Mutating a minibinder against a DUF6385 domain-containing protein

The target is a DUF6385 domain-containing protein.

Target sequence: MRQSQTAVLERNTTLTGEFATEPYEAAWAGEARWFVQVLERSASDAALTLTAQVSPDGLTWCDHDDAARSTEGRELTTWTVREFGQWLRLRGEVTPAGAQVKVRIYLAVKG

Starting binder sequence: GIRVVIHINRIIDEKGNPVVRIYILLRKGNKQDPHVYFIPAKKATPDKIIKVIRDTIKGKDVTFIKLYIGREEYEFDNPGDEWAEAIQ

A model of the two together, with the target as the first chain:
């Protein structure tokens, strides 16, 4: 039976501007699924653009080959990521400038 | 305040030697300040691991610690020293 764990990488965090999430050391896992839950937004068009990042050591980060995502007007946005190696995080930006979005970000991982 | 994320893992280094890696990330707003330490596995007592962490966060206004010991996850809101008990 494959083992699984869900980590909360941003817990009810208000984001603005450019950001990166709490990193997760994912070397034990074979696949992962992001869940980005929008809890509050400062305006109806406030959204996040999000890119998965990988790192060999948790210090230097590069974008994963995966496509960037946007929350748009959705309450919950999800996608999978594979072939990530040692460390995972999201980087992103709140749009438009000056907007705020309160989120809860989960990473569901399986061995 | 400063939020701290800690990952403690036993790994094999480039020379094939077993080590404990202590990864400590200090977060303040959007700023991230990572620190990484390696202790030879045969010298990696709980007290040594605790001391590395304690020295790294000393004097900082820590409001939250997320601690990973291997795959075990612990959270501590506005902690004193209770995080150290998870390592003992």
């Amino acid at each position: 039976m494959r083992q699984s764990q869900t980590a909360v990488l941003e817990r009810n965090t208000t984001l603005t501007g450019e950001f990166a999430t709490e990193p997760y050391e994912a070397a034990w896992a074979g696949e992962a699924r992001w869940f980005v839950q929008v809890l509050e937004r400062s305006a109806s068009d406030a959204a996040l653009t999000l890119t998965a990042q990988v790192s060999p050591d948790g210090l230097t980060w590069c974008d994963h080959d995966d496509a960037a995502r946007s929350t748009e007007g959705r309450e919950l946005t999800t996608w999978t990521v594979r072939e990530f190696g040692q460390w995972l995080r999201l980087r992103g930006e709140v749009t438009p400038a000056g907007a705020q979005v309160k989120v809860r970000i989960y990473l569901a991982v399986k061995g | 305040g400063i939020r701290v994320v800690i990952h403690i893992n036993r790994i094999i280094d480039e020379k094939g030697n077993p080590v404990v890696r202590i990864y400590i990330l200090l977060r303040k707003g959007n700023k991230q300040d990572p620190h990484v330490y390696f202790i030879p596995a045969k010298k990696a007592t709980p007290d040594k691991i605790i001391k590395v962490i304690r020295d790294t966060i000393k004097g900082k206004d820590v409001t939250f610690i997320k601690l990973y010991i291997g795959r075990e996850e612990y959270e501590f809101d506005n902690p004193g020293d209770e995080w150290a008990e998870a390592i003992q």

All structures here are computed, and every effect on binding is a prediction that no experiment has tested.

The first mutant has tyrosine in place of Leu25, on the binder's second strand, and is predicted to bind worse than the starting design. The leucine rests against target Pro23, and the tyrosine reaches Glu22 as well. However, binder Arg27 stops packing against target Glu22, and binder Asn30 leaves target Phe19. These losses may outweigh the added contact, and the starting design remains the incumbent.

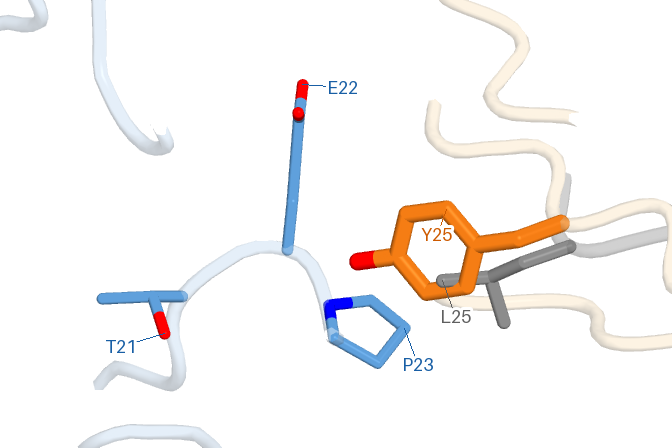
Tyrosine (orange) in place of binder Leu25 (gray), with target Thr21, Glu22 and Pro23 in blue. These views use one predicted model apiece and draw its polar contacts as dashes; some don't hold up in repeat predictions, and the text doesn't count them.

Lysine in place of Arg27, on the same strand, is predicted to be harmful. The arginine forms a salt bridge with target Glu10, hydrogen bonds to the Ala20 backbone and lies against Glu22. The mutant cannot be placed reliably on the target. Since lysine keeps the charge, arginine's reach and broad hydrogen-bonding head probably matter too.

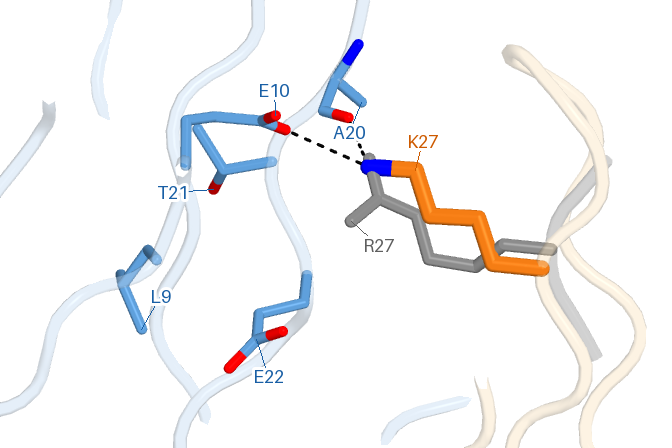
Lysine in place of binder Arg27, with target Glu10, Ala20 and Glu22.

With valine in place of Tyr23, also on the second strand, the design is predicted to bind far worse. The tyrosine sits against target Pro23, Gly58 and Trp87 and hydrogen bonds to the Gly58 backbone. No dependable binding mode emerges with valine, which is presumably too short to cover this patch and has no hydroxyl to offer.

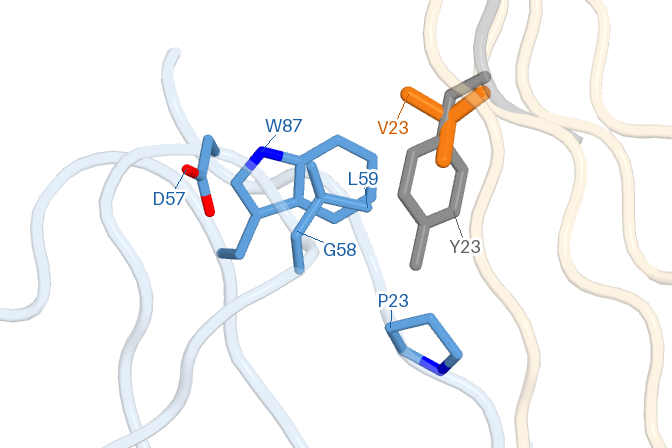
Valine in place of binder Tyr23, with target Pro23, Gly58 and Trp87.

Lysine in place of Arg21, earlier along that strand, is predicted to be harmful. Both side chains form a salt bridge with target Glu25, although binder Phe64 loses touch with target Arg11 in the mutant. The local contacts do not explain the result.

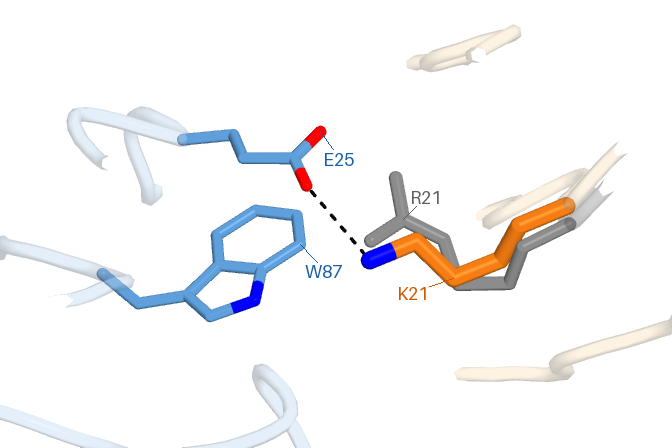
Lysine in place of binder Arg21, with target Glu25 and Trp87.

A mutant with glutamate in place of Arg27 is predicted to bind far worse, and its position on the target is uncertain. The mutation puts a negative charge where the arginine meets target Glu10 and Glu22. Repulsion, added to the loss of arginine's bonds, would explain why it fares worse than lysine.

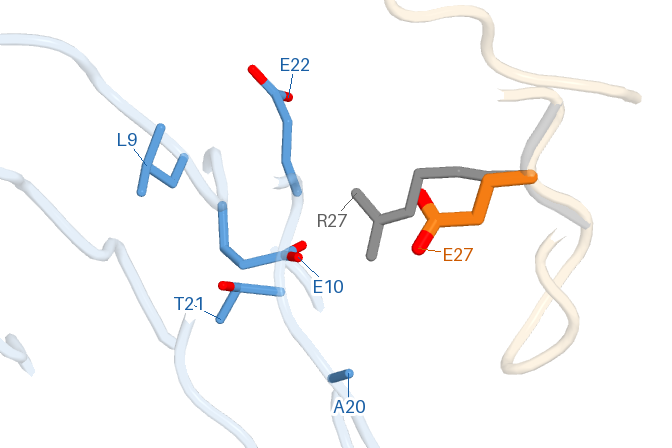
Glutamate in place of binder Arg27, overlaid on the incumbent's pose, with target Glu10, Ala20 and Glu22.

Serine in place of Arg71, in a binder loop, is predicted to be harmful. The arginine touches target Gln3 and Trp28, hydrogen bonds to Gln3 and uses its backbone to bond to Gln5. Serine keeps only the Trp28 contact, suggesting that it is too small for this site. A new salt bridge between binder Asp77 and target Arg11 does not make up the difference.

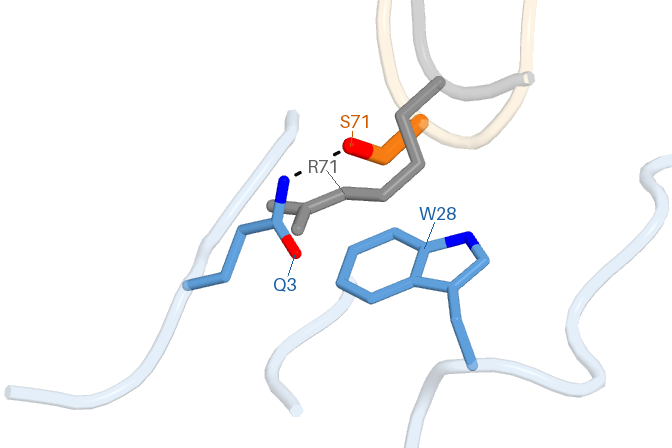
Serine in place of binder Arg71, with target Gln3 and Trp28.

The next mutant, with aspartate in place of Leu25, is predicted to bind worse. Leucine gives target Pro23 a nonpolar partner, whereas aspartate would bring a charge to that ring, near the acidic target Glu22. The mismatch is a plausible cause, but the modeled complex is too uncertain to show it.

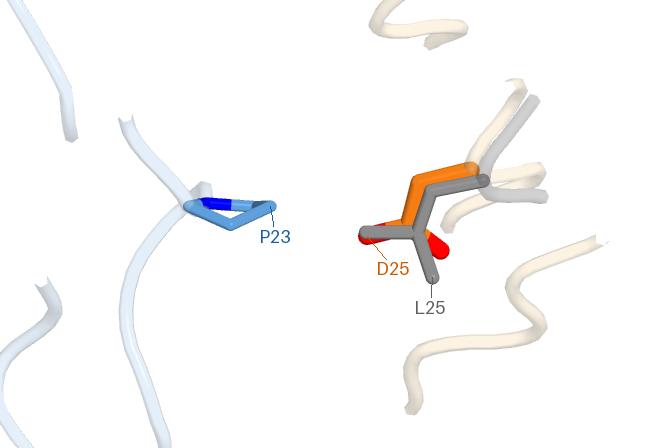
Aspartate in place of binder Leu25, with target Pro23.

Phenylalanine in place of Arg21 is predicted to be very harmful, and it yields no trustworthy complex. An uncharged ring cannot replace the salt bridge to target Glu25. Taken with the milder setback from lysine, this suggests that both positive charge and arginine's shape count here.

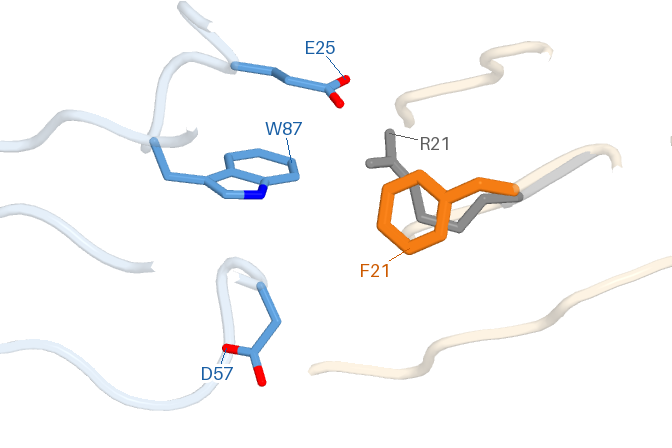
Phenylalanine in place of binder Arg21, overlaid on the incumbent's pose, with target Glu25, Asp57 and Trp87.

With glutamate in place of His7, on the first strand, the binder is predicted to bind much worse. The histidine nestles against target Tyr24, Glu25 and Trp87. The mutant's contacts cannot be read with confidence, but it likely suffers from losing a ring beside aromatic residues and bringing a like charge toward Glu25.

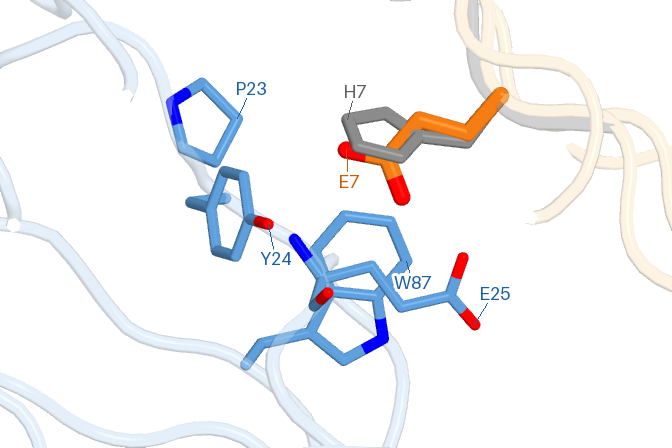
Glutamate in place of binder His7, overlaid on the incumbent's pose, with target Tyr24, Glu25 and Trp87.

Methionine in place of Glu73, on the binder's fifth strand, is predicted to be helpful. Either residue only grazes target Gln5, Thr6 and Ala7, so direct contacts explain little. Elsewhere, binder Asn9 now packs against target Glu25, and binder Lys66 is no longer close to the like charge of target Arg11. A neutral, flexible side chain may simply suit this uncharged stretch better. The Met73 mutant becomes the incumbent.

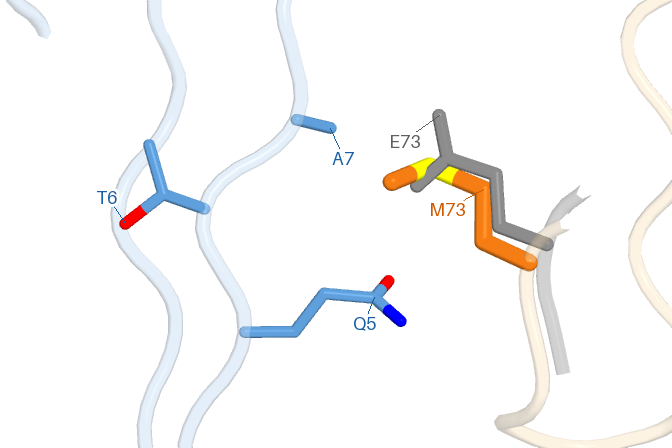
Methionine in place of binder Glu73, with target Gln5, Thr6 and Ala7.

On this background, tyrosine in place of Gln32, on the binder's third strand, is predicted to be harmful. The glutamine hydrogen bonds to the backbone of target Ala20 and Thr21, and tyrosine keeps those bonds while adding packing against both. Binder Arg27, however, loses its bond to target Ala20 and its packing against Glu22, so the ring may gain its place at a neighbor's expense.

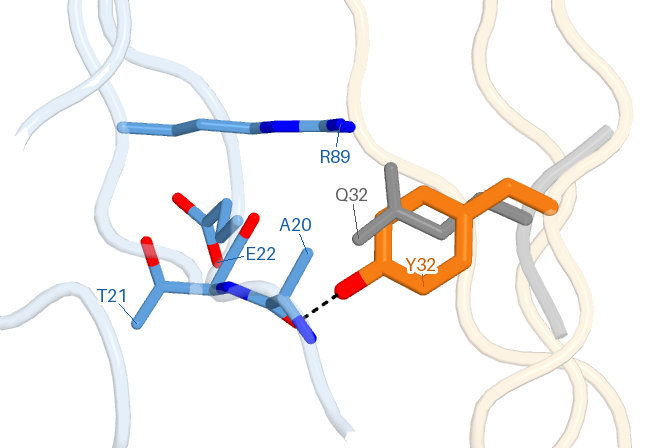
Tyrosine in place of binder Gln32, with target Ala20, Thr21 and Glu22.

Isoleucine in place of Arg71 is predicted to be harmless, leaving binding about the same. In the incumbent, the arginine touches target Trp28 and bonds through its backbone to Gln5. Isoleucine does both and also touches Gln3, though binder His7 loses a hydrogen bond to the target Pro23 backbone. Set beside serine, this suggests that bulk matters more than charge here. The incumbent keeps its arginine.

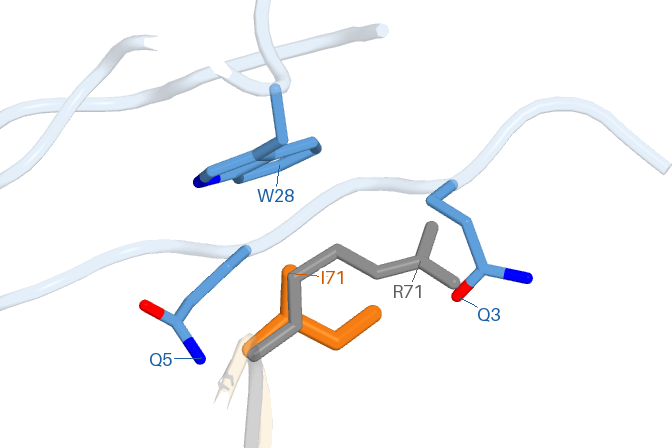
Isoleucine in place of binder Arg71, with target Gln3, Gln5 and Trp28.

A mutant carrying isoleucine in place of Asn9, on the first strand, is predicted to bind worse. Both residues lie against target Glu25, whose charge may favor a polar amide over a hydrocarbon. The bond from binder His7 to target Pro23 also disappears, but the previous mutant loses it without apparent cost.

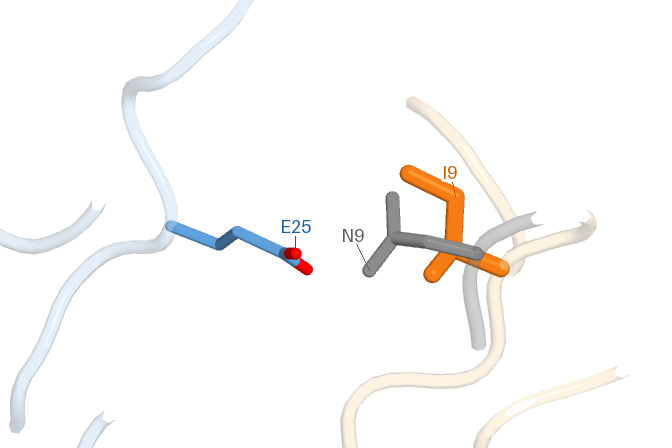
Isoleucine in place of binder Asn9, with target Glu25.

Proline in place of Arg27 is predicted to be harmful. In the incumbent, the arginine forms salt bridges with target Glu10 and Glu22 and bonds to the Ala20 backbone, whereas proline makes no lasting contact. Binder Asn30 also lets go of target Thr16, Glu18 and Phe19, perhaps because the loop after the strand depends on the arginine as an anchor.

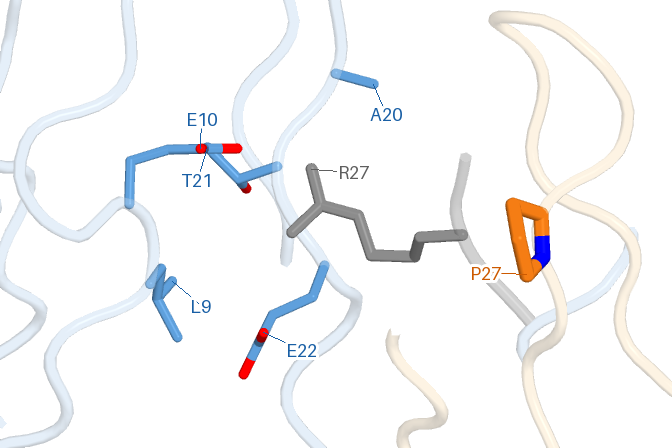
Proline in place of binder Arg27, with target Glu10, Ala20 and Glu22.

With tyrosine in place of Leu25, now alongside Met73, the design is predicted to bind better. As before, the ring extends leucine's contact with target Pro23 to Glu22, and binder Arg27 stops packing there. This time binder Asn30 gives up no contact, binder Asn9 trades packing for a hydrogen bond to target Glu25, and binder Arg71 touches target Gln3, while binder His7 loses its bond to target Pro23. Only Met73 separates this mutant from the first, so the ring's value appears to depend on how the wider interface settles. The incumbent now carries Met73 and Tyr25.

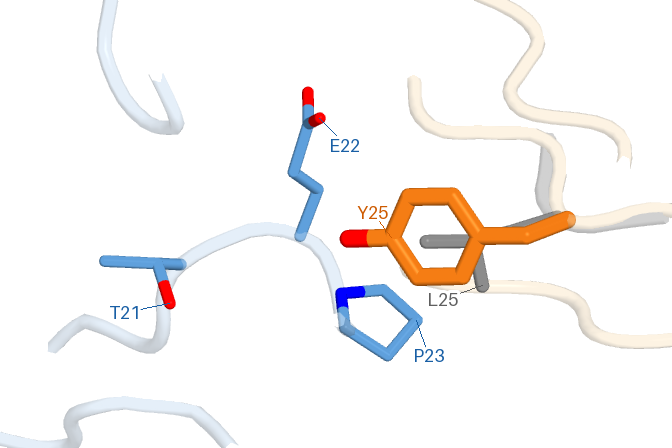
Tyrosine in place of binder Leu25, with target Thr21, Glu22 and Pro23.

Glutamine in place of Asp77, in the binder's fifth strand, is predicted to be neutral. The aspartate's salt bridge to target Arg11 is lost, and glutamine finds no regular partner, so that bridge seems to contribute little. The mutation is not kept.

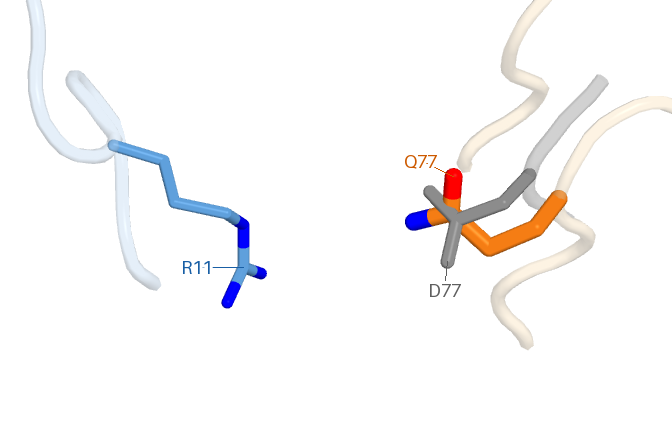
Glutamine in place of binder Asp77, with target Arg11.

Tyrosine in place of Gln32, now alongside Met73 and Tyr25, is predicted to be helpful. Here the glutamine bonds only to the backbone of target Ala20, and the tyrosine instead lies against Thr21 and Glu22, at no cost to binder Arg27. Binder Tyr23 shifts from target Pro23 to Asp57, bonding to its backbone, and binder His7 regains its bond to target Pro23. These gains apparently outweigh the loss of the links from binder Asn9 and Arg21 to target Glu25. The mutation is kept.

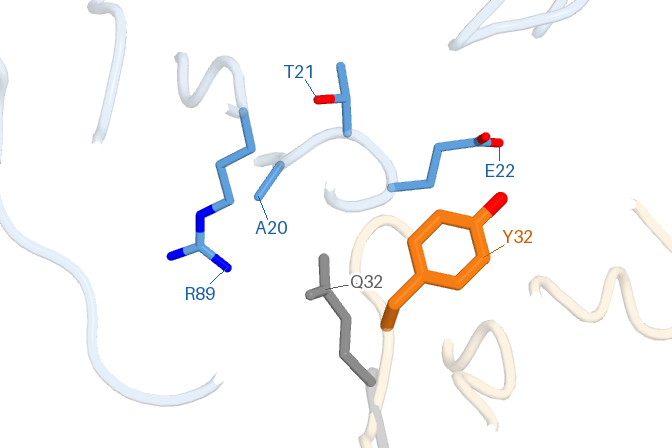
Tyrosine in place of binder Gln32, with target Ala20, Thr21 and Glu22.

The best design overall combines Tyr25, Tyr32 and Met73. It is predicted to bind far better than the starting design, and its interface is modeled with confidence.

Final binder sequence: GIRVVIHINRIIDEKGNPVVRIYIYLRKGNKYDPHVYFIPAKKATPDKIIKVIRDTIKGKDVTFIKLYIGREMYEFDNPGDEWAEAIQ

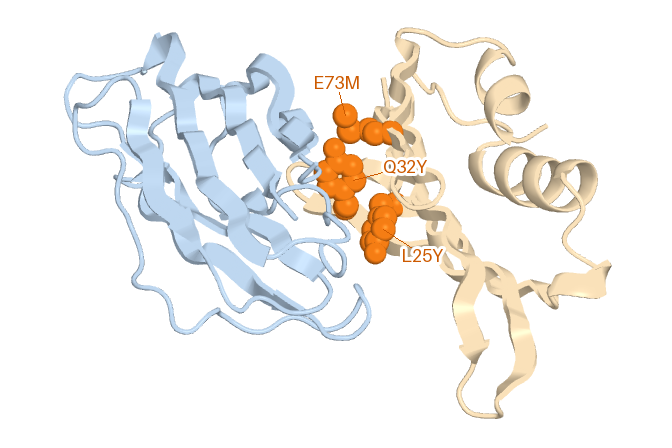
The final complex, with the target pale blue, the binder pale orange and the mutated side chains as orange spheres.

The predictions favor a binder that lays rings over the target's stretch from Thr21 to Glu25 and the neighboring patch formed by Asp57 to Leu59 and Trp87. Binder His7 and Tyr23 appear central, both touching target Trp87 and hydrogen bonding to the target's backbone. In the final model, binder Tyr25 covers target Pro23 and bonds to the Gly58 backbone, while binder Tyr32 covers target Thr21 and Glu22. These added rings depend on context: in the binder, Tyr25 helps only once Met73 is present, and Tyr32 only once Tyr25 has joined it. A rejected mutation can therefore merit another try after the design changes.

Around that core, the predictions favor arginine at binder position 27, facing target Glu10, and lysine is no substitute. Arginine is also preferred at binder position 21, and asparagine over isoleucine at position 9, although their bonds to target Glu25 are absent from the final model. Binder position 71 accepts a sizable side chain, charged or not, against target Trp28, and position 73 does better with methionine than glutamate beside target Gln5 and Ala7. The salt bridge from binder Asp77 appears dispensable.

In the binder, the predictions argue against acidic residues at positions 7, 25 and 27, which face an acidic part of the target. They also disfavor small side chains at 23 and 71, phenylalanine at 21 and proline at 27.